Q: What is the starting design, and how does it sit?

The target, bacterial MepB: MKSQEILKNIFTNINIVKVENQNVDYEGMIFEDNKTVRYHSRLAKKTPKKGGYFVAFYERENNKNKPFNELISMDFLIILVDDESKKGIFIIPKTECIKRGIISSSTSKGKMAMRFYSNWCKNLNSTALKTQKWQSLYFKNL

The antibody Fv: VH: EVQLVESGGGLVKPGGSLKLSCAASGFTFSNYFMSWVRQSPEKRLEWVATINDNGSFTYYPDSVKGRFTISRDNAKNTLYLQMSSLRSDDTAIYYCTRIAFIGTPFEYWGQGTILTVSS VL: DIVVTQSPKFMSTSAGDRVSITCKARQDVGKMMNWYQQKPGQSPKLLIYRAKSRHTGVPDRFTGSGSGTDFTLTISSVQSEDVADYFCQQDESFPKTFGAGTKLELK

Modelled complex:
């Protein structure tokens, strides 16, 4: 998987817990770097007509897609970007995912997919710029 | 071994300005986020600035926002903190720290440099 | 800002004793609590991150526990080199905030 090659250059140790088949196009994976910090990762996709990168991170339950729930065993959500010569990683704490409504909670429905905007994404509309601003806090160039 | 060496501290009058430097070695500086954390004479620790790996993003608490500017020169492996409009409550030891990314701890600290703001 | 309240402020103990230091965050911070050790005349050093994970080189006698709002640092058998100030710090949200510290001394 492309994700494993990228991640091995970032994390000293990777213990793969599970490869998530429900989102294979996004290389869904659960791993740990020291047995106490758990990551859920996705490889984002570039889409032809919109800025930024698209990713799905839903679970499948009883033939229905559902967003991640706040009880999920996850410390960080990782979104990898590999766009030709430009590579980067978003590393977002679970608590920020809850705050931003990515993960469902008592105050949010959660999301099953969204766009991520690296710092090299340009000509974004006002909604995308607001999203890029908070996401930039968690973005690391590779 | 990771080394962070701060310099540029000193005595400054209220309203004055000062620029701190932090020389980094023993790691690929351009791969890491960097922060400044200060410690008051009462031993209270306060985060005061964070900068991402290429310098395109900076973040500050309200206590210093608009007065302090964090910057970096990746070619020189050096982190900076430009401070202006200094007040007596800015008196502290200023530590340069390294973080892997947002949500990870201040994993390595320098020895600190002392800023004293006094008339 | 997420206020973090640390107790006790001072602790005097004997070598070999088991001691515990607590931190309470005013809001739920999940596992996002770090612990630092500052020996006399030194800068802080990372001890425990994400509530329970030991930083490289930290002895097994240091154990972190807790989640949500209540966190504990335990030293199972205090050594003379453990004389230090200990600080917790929440890492859930900006501004990153620290506890006021606990000074550990030997009798």
């Amino acid at each position: 998987m492309k994700s494993q090659e990228i991640l091995k250059n970032i994390f000293t140790n990777i213990n793969i817990v599970k490869v998530e088949n429900q989102n294979v196009d996004y290389e869904g994976m659960i791993f740990e770097d020291n047995k106490t910090v758990r990551y859920h990762s996705r490889l984002a996709k570039k889409t032809p007509k919109k800025g930024g990168y698209f990713v799905a991170f839903y679970e499948r339950e009883n033939n229905k897609n559902k967003p991640f729930n706040e009880l999920i065993s996850m410390d960080f959500l990782i979104i990898l970007v590999d766009d030709e010569s430009k590579k980067g990683i978003f590393i977002i704490p679970k608590t920020e995912c809850i705050k931003r409504g990515i993960i469902s909670s008592s105050t949010s429905k959660g999301k099953m997919a969204m766009r991520f905007y690296s710092n090299w994404c340009k000509n974004l509309n006002s909604t995308a710029l607001k999203t890029q601003k908070w996401q930039s806090l968690y973005f690391k160039n590779l | 071994e990771v080394q962070l060496v701060e310099s540029g501290g000193g005595l400054v009058k209220p309203g004055g300005s000062l620029k701190l430097s932090c020389a980094a070695s023993g790691f690929t500086f351009s791969n890491y986020f960097m922060s400044w954390v200060r410690q008051s004479p009462e031993k209270r620790l306060e985060w005061v600035a964070t900068i991402n790996d290429n310098g395109s993003f900076t973040y500050y608490p309200d206590s210093v926002k608009g007065r302090f500017t964090i910057s970096r020169d990746n070619a020189k492996n050096t982190l900076y903190l430009q401070m202006s409009s200094l007040r007596s409550d800015d008196t502290a030891i200023y530590y340069c720290t390294r973080i892997a990314f947002i949500g990870t701890p201040f994993e390595y600290w320098g020895q600190g440099t002392i800023l004293t703001v006094s008339s | 800002d997420i206020v973090v309240t640390q107790s006790p402020k001072f602790m005097s103990t004997s070598a070999g004793d088991r001691v515990s230091i607590t931190c309470k965050a005013r809001q739920d911070v999940g596992k996002m609590m770090n612990w630092y050790q500052q020996k006399p005349g030194q800068s802080p050093k990372l001890l425990i991150y994400r509530a329970k994970s030991r930083h490289t080189g930290v002895p097994d006698r240091f154990t972190g526990s807790g989640s949500g709002t209540d966190f504990t640092l335990t030293i199972s058998s205090v050594q003379s080199e453990d004389v230090a100030d200990y600080f917790c710090q929440q890492d859930e949200s900006f501004p990153k905030t620290f506890g006021a510290g606990t000074k550990l001394e030997l009798k």

A: Both structures and changes in affinity come from a prediction model, not from measurement. Numbering is sequential along each chain; antibody residues are marked heavy or light, and the rest are MepB's. Heavy CDR-H3 covers a hydrophobic patch of F76, I91, L137 and Y138, while CDR-H1 and CDR-H2 meet K140 and N141. Light K31 and R50 form salt bridges with D75.

Q: What does heavy F57L + I102L do? Heavy F57 rests on S136 and L137, and heavy I102 on L137 and Y138.

A: Predicted affinity falls sharply, and no reliable binding pose emerges. Both sites stay hydrophobic, so shape may matter, but either mutation could be responsible.

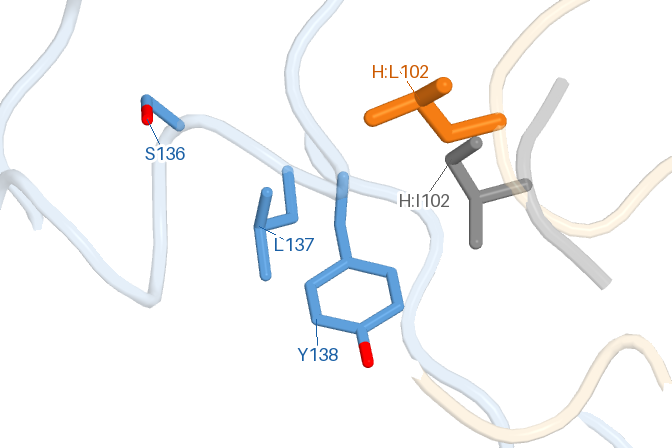
Heavy I102L near S136, L137 and Y138, with the old side chain gray, the new one orange and target residues blue. Only one of the repeated predictions is pictured each time, with dashes for its possible hydrogen bonds; the text counts only contacts that most of the models share.

Q: And heavy F33I + I102Q? Heavy F33 lies against K140, and heavy I102 against L137 and Y138.

A: Predicted affinity hardly moves, so the baseline stays. The pose shifts: the isoleucine meets L137, while the glutamine touches F11 and hydrogen-bonds to the I10 backbone. New bonds to N119 may offset lost ones to K140 and N141.

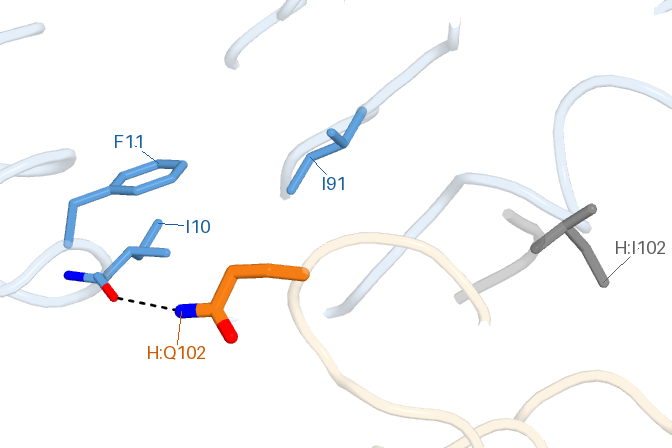
Heavy I102Q near I10, F11 and I91, with the old binder overlaid on the new pose.

Q: What about heavy S56D + light Y49H? The serine hydrogen-bonds to N119; the framework tyrosine grazes N34 and V37.

A: The calculation is indifferent, and neither is kept. Aspartate preserves the N119 bond and histidine leans on K35, apparently adding little.

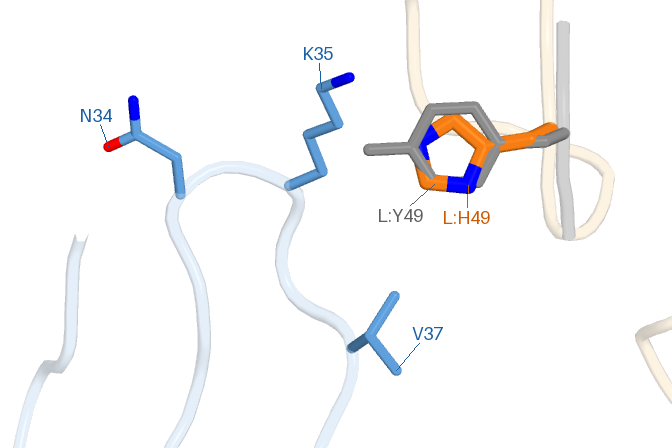
Light Y49H beside N34, K35 and V37.

Q: In heavy F101G + G103I, the phenylalanine covers F76 and I91, and the glycine skims F76 and P93. What happens?

A: This variant is strongly disfavored by the calculation and has no dependable pose. Removing the ring may leave a gap, or isoleucine may crowd the loop.

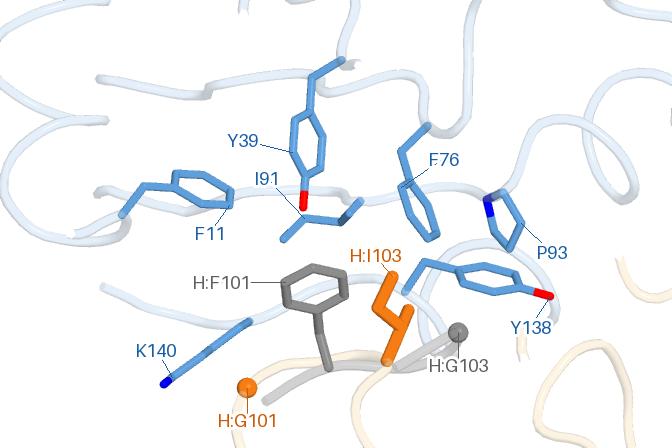
Heavy F101G + G103I near F76, I91 and P93.

Q: How does heavy S56N + I102V fare? The old residues bond to N119 and contact L137 and Y138, respectively.

A: It is expected to reduce affinity greatly. With no trustworthy pose, contacts cannot explain why, though valine might underfill the patch.

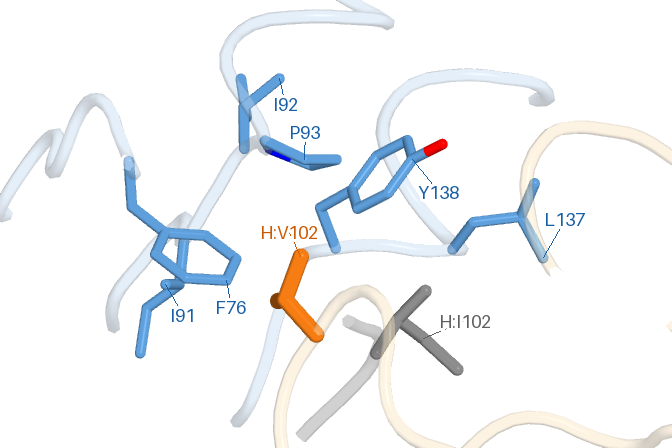
Heavy I102V near I91, L137 and Y138.

Q: What of heavy N31K + N54D? Heavy N31 bonds to K140 through its backbone, and heavy N54 only brushes N119 and N141.

A: Predicted affinity rises, making this the baseline. Lysine keeps the backbone bond, and aspartate accepts a hydrogen bond from N141. That may explain the gain, though the two mutations are not separated.

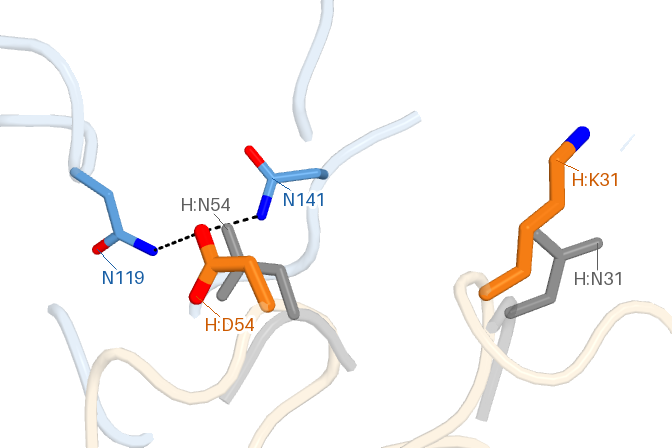
Heavy N31K + N54D, shown with N119 and N141.

Q: And heavy I102L alone, where isoleucine contacts L137 and Y138?

A: Predicted affinity drops steeply, so isoleucine stays. Leucine reaches only L137. Despite some new contacts elsewhere, heavy F101 leaves F76 and light R50 loses its D75 salt bridge, suggesting that the altered branching disturbs neighboring packing.

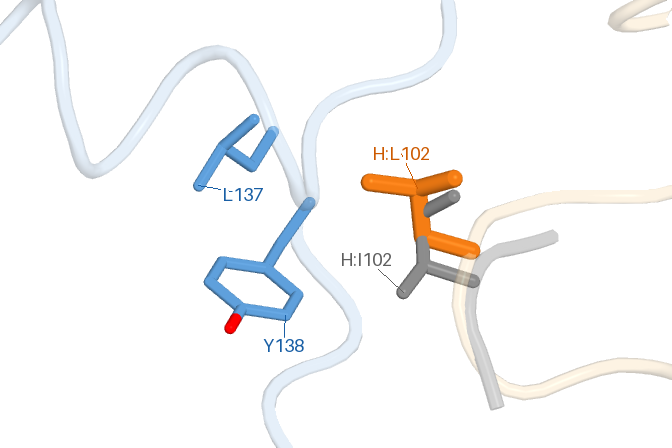
Heavy I102L against L137 and Y138.

Q: What does heavy F101I do, replacing the ring on F76 and I91?

A: It is expected to enhance affinity and joins the baseline. The pose shifts, with isoleucine lying against K140 and bonding to it through the backbone. Heavy F33 gains L137 and heavy F57 gains Q132 and K133, while some earlier contacts to K140 and N119 go. The smaller side chain probably lets the antibody settle differently.

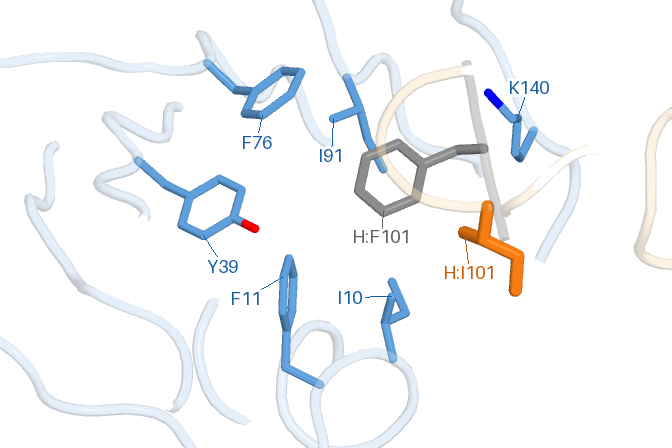
Heavy F101I among F76, I91 and K140.

Q: Heavy T104 has no persistent contact with MepB. What about heavy T104H?

A: The calculation favors it, and it is carried forward. Histidine hydrogen-bonds to the L137 backbone and rests on Y138. Its longer, polar ring seems to span a gap that threonine cannot.

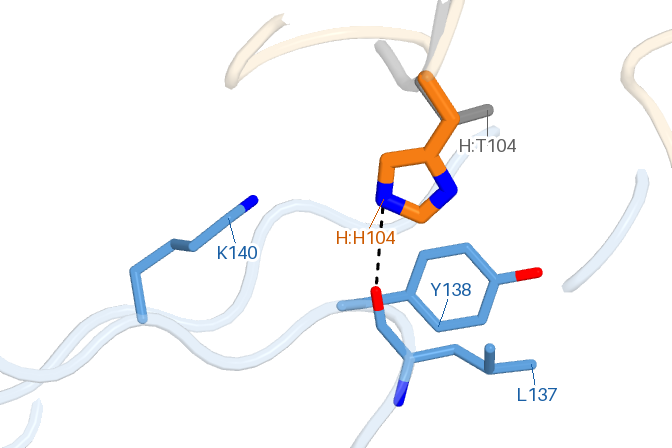
Heavy T104H near L137, Y138 and K140.

Q: And heavy D54L + light G30H? The aspartate now bonds to N119 and N141; the glycine just reaches T95.

A: Predicted affinity falls a long way, and the baseline stands. Leucine touches N141 and histidine touches T95. Leucine's side chain cannot hydrogen-bond to either asparagine, a likely cost, although histidine may contribute.

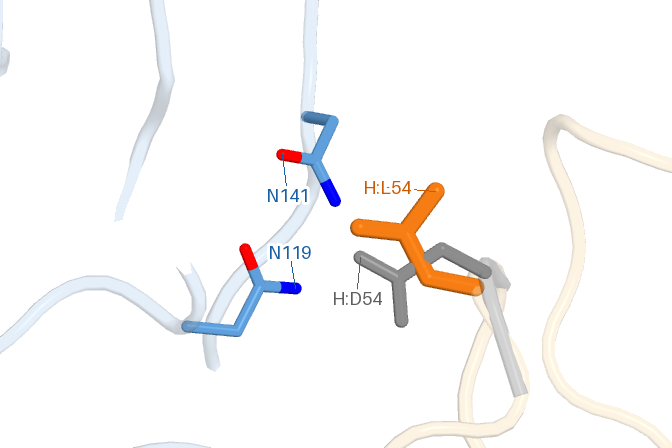
Heavy D54L beside N119 and N141.

Q: How about heavy D53N + light E92L? Heavy D53 bonds to N141's backbone and side chain. Light E92 bonds to T95 and sits near the like-charged E96.

A: The pair is heavily disfavored by the calculation and is dropped. Asparagine keeps only the backbone bond, heavy D54 loses its bond to N141, and leucine merely touches T95. The lost hydrogen bonds plausibly outweigh any relief from repulsion.

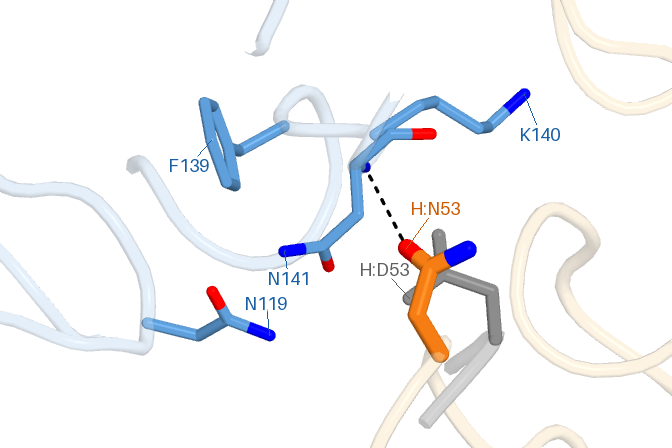
Heavy D53N near N119, K140 and N141.

Q: What about light E92T + F94L? The glutamate bonds to T95 beside E96, and the phenylalanine lies on L137.

A: Predicted affinity rises, and both enter the baseline. Threonine keeps the T95 bond without a negative charge, leucine still meets L137, and heavy H104 gains a bond to K140. Reduced repulsion is a plausible reason, but neither mutation is tested alone.

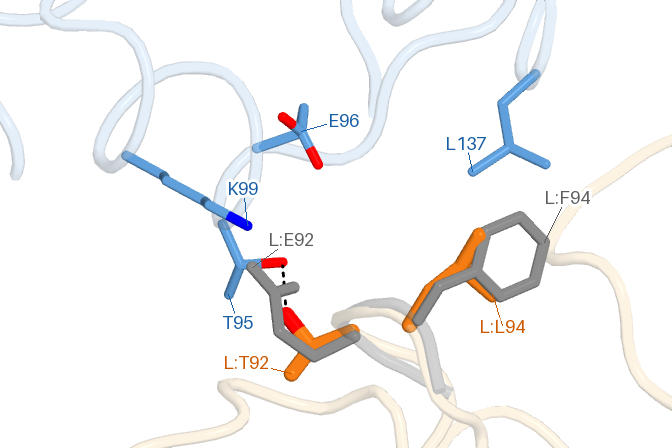
Light E92T + F94L near T95, E96 and L137.

Q: And heavy F57L by itself? The ring now spans N119, Q132, K133 and S136.

A: It is expected to reduce affinity severely, with no credible pose, so phenylalanine remains. Leucine probably cannot cover that broad surface as a flat ring does.

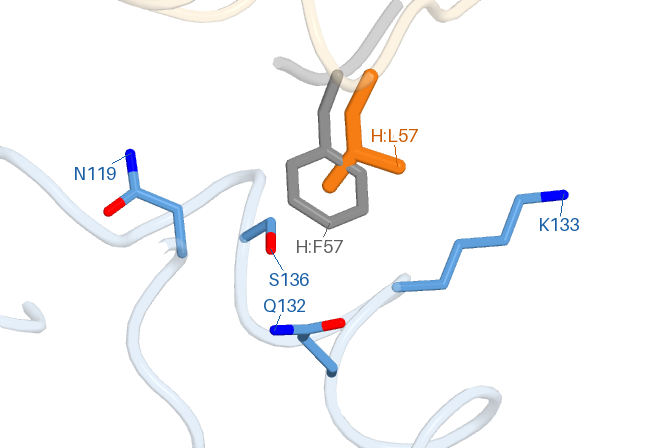
Heavy F57L near N119, Q132, K133 and S136.

Q: What follows from heavy F33M + light Y49V? Heavy F33 contacts L137 and K140, and light Y49 now touches and bonds to K35.

A: Predicted affinity falls markedly, so neither is adopted. Methionine keeps only L137, valine has no lasting contact, and hydrogen bonds from heavy D54 and I101 disappear. Either lost ring could be the cause.

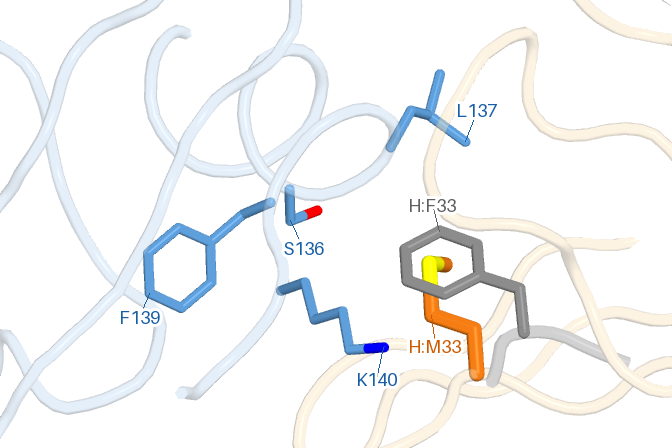
Heavy F33M near L137, F139 and K140.

Q: And heavy A100G + light M32L? The alanine now has no stable contact; the methionine rests on F76 and P93.

A: Predicted affinity is essentially unchanged, as is the baseline. Glycine makes no steady contact either, and leucine keeps only P93. Extra packing on I10, Y39 and T95 may balance lost bonds to K140 and T95.

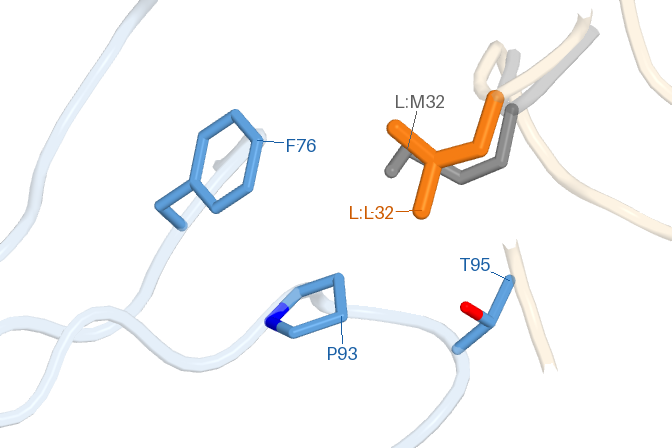
Light M32L near F76, P93 and T95.

Q: Which design comes out best overall?

A: The one with heavy N31K + N54D + F101I + T104H and light E92T + F94L. It has a confidently modelled interface and much higher predicted affinity than the start.

Its sequence: VH: EVQLVESGGGLVKPGGSLKLSCAASGFTFSKYFMSWVRQSPEKRLEWVATINDDGSFTYYPDSVKGRFTISRDNAKNTLYLQMSSLRSDDTAIYYCTRIAIIGHPFEYWGQGTILTVSS VL: DIVVTQSPKFMSTSAGDRVSITCKARQDVGKMMNWYQQKPGQSPKLLIYRAKSRHTGVPDRFTGSGSGTDFTLTISSVQSEDVADYFCQQDTSLPKTFGAGTKLELK

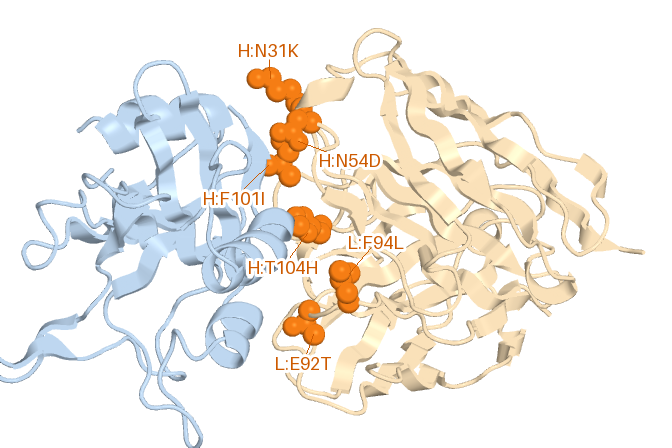
The final complex, with MepB pale blue, the antibody pale orange and changed side chains as orange spheres.

Q: So what does MepB want from a binder?

A: The predictions favor a closely fitted CDR-H3: isoleucine at heavy 102, which ends up on F11, F76 and I91, isoleucine at heavy 101 by K140, and histidine at heavy 104 against L137 and Y138. In CDR-H2, they favor an aromatic ring at heavy 57 over Q132, K133 and S136. Paired mutations also point, less firmly, to aspartates at heavy 53 and 54 facing N141, and a neutral hydrogen-bonding residue at light 92 beside T95 and E96. Heavy F33 and Y59 and light L94 surround L137, while light K31 pairs with D75.

The calculation most clearly argues against leucine at heavy 57 or 102, conservative as those swaps look. It also suggests avoiding mutations that strip the hydrogen bonds to N119 and N141.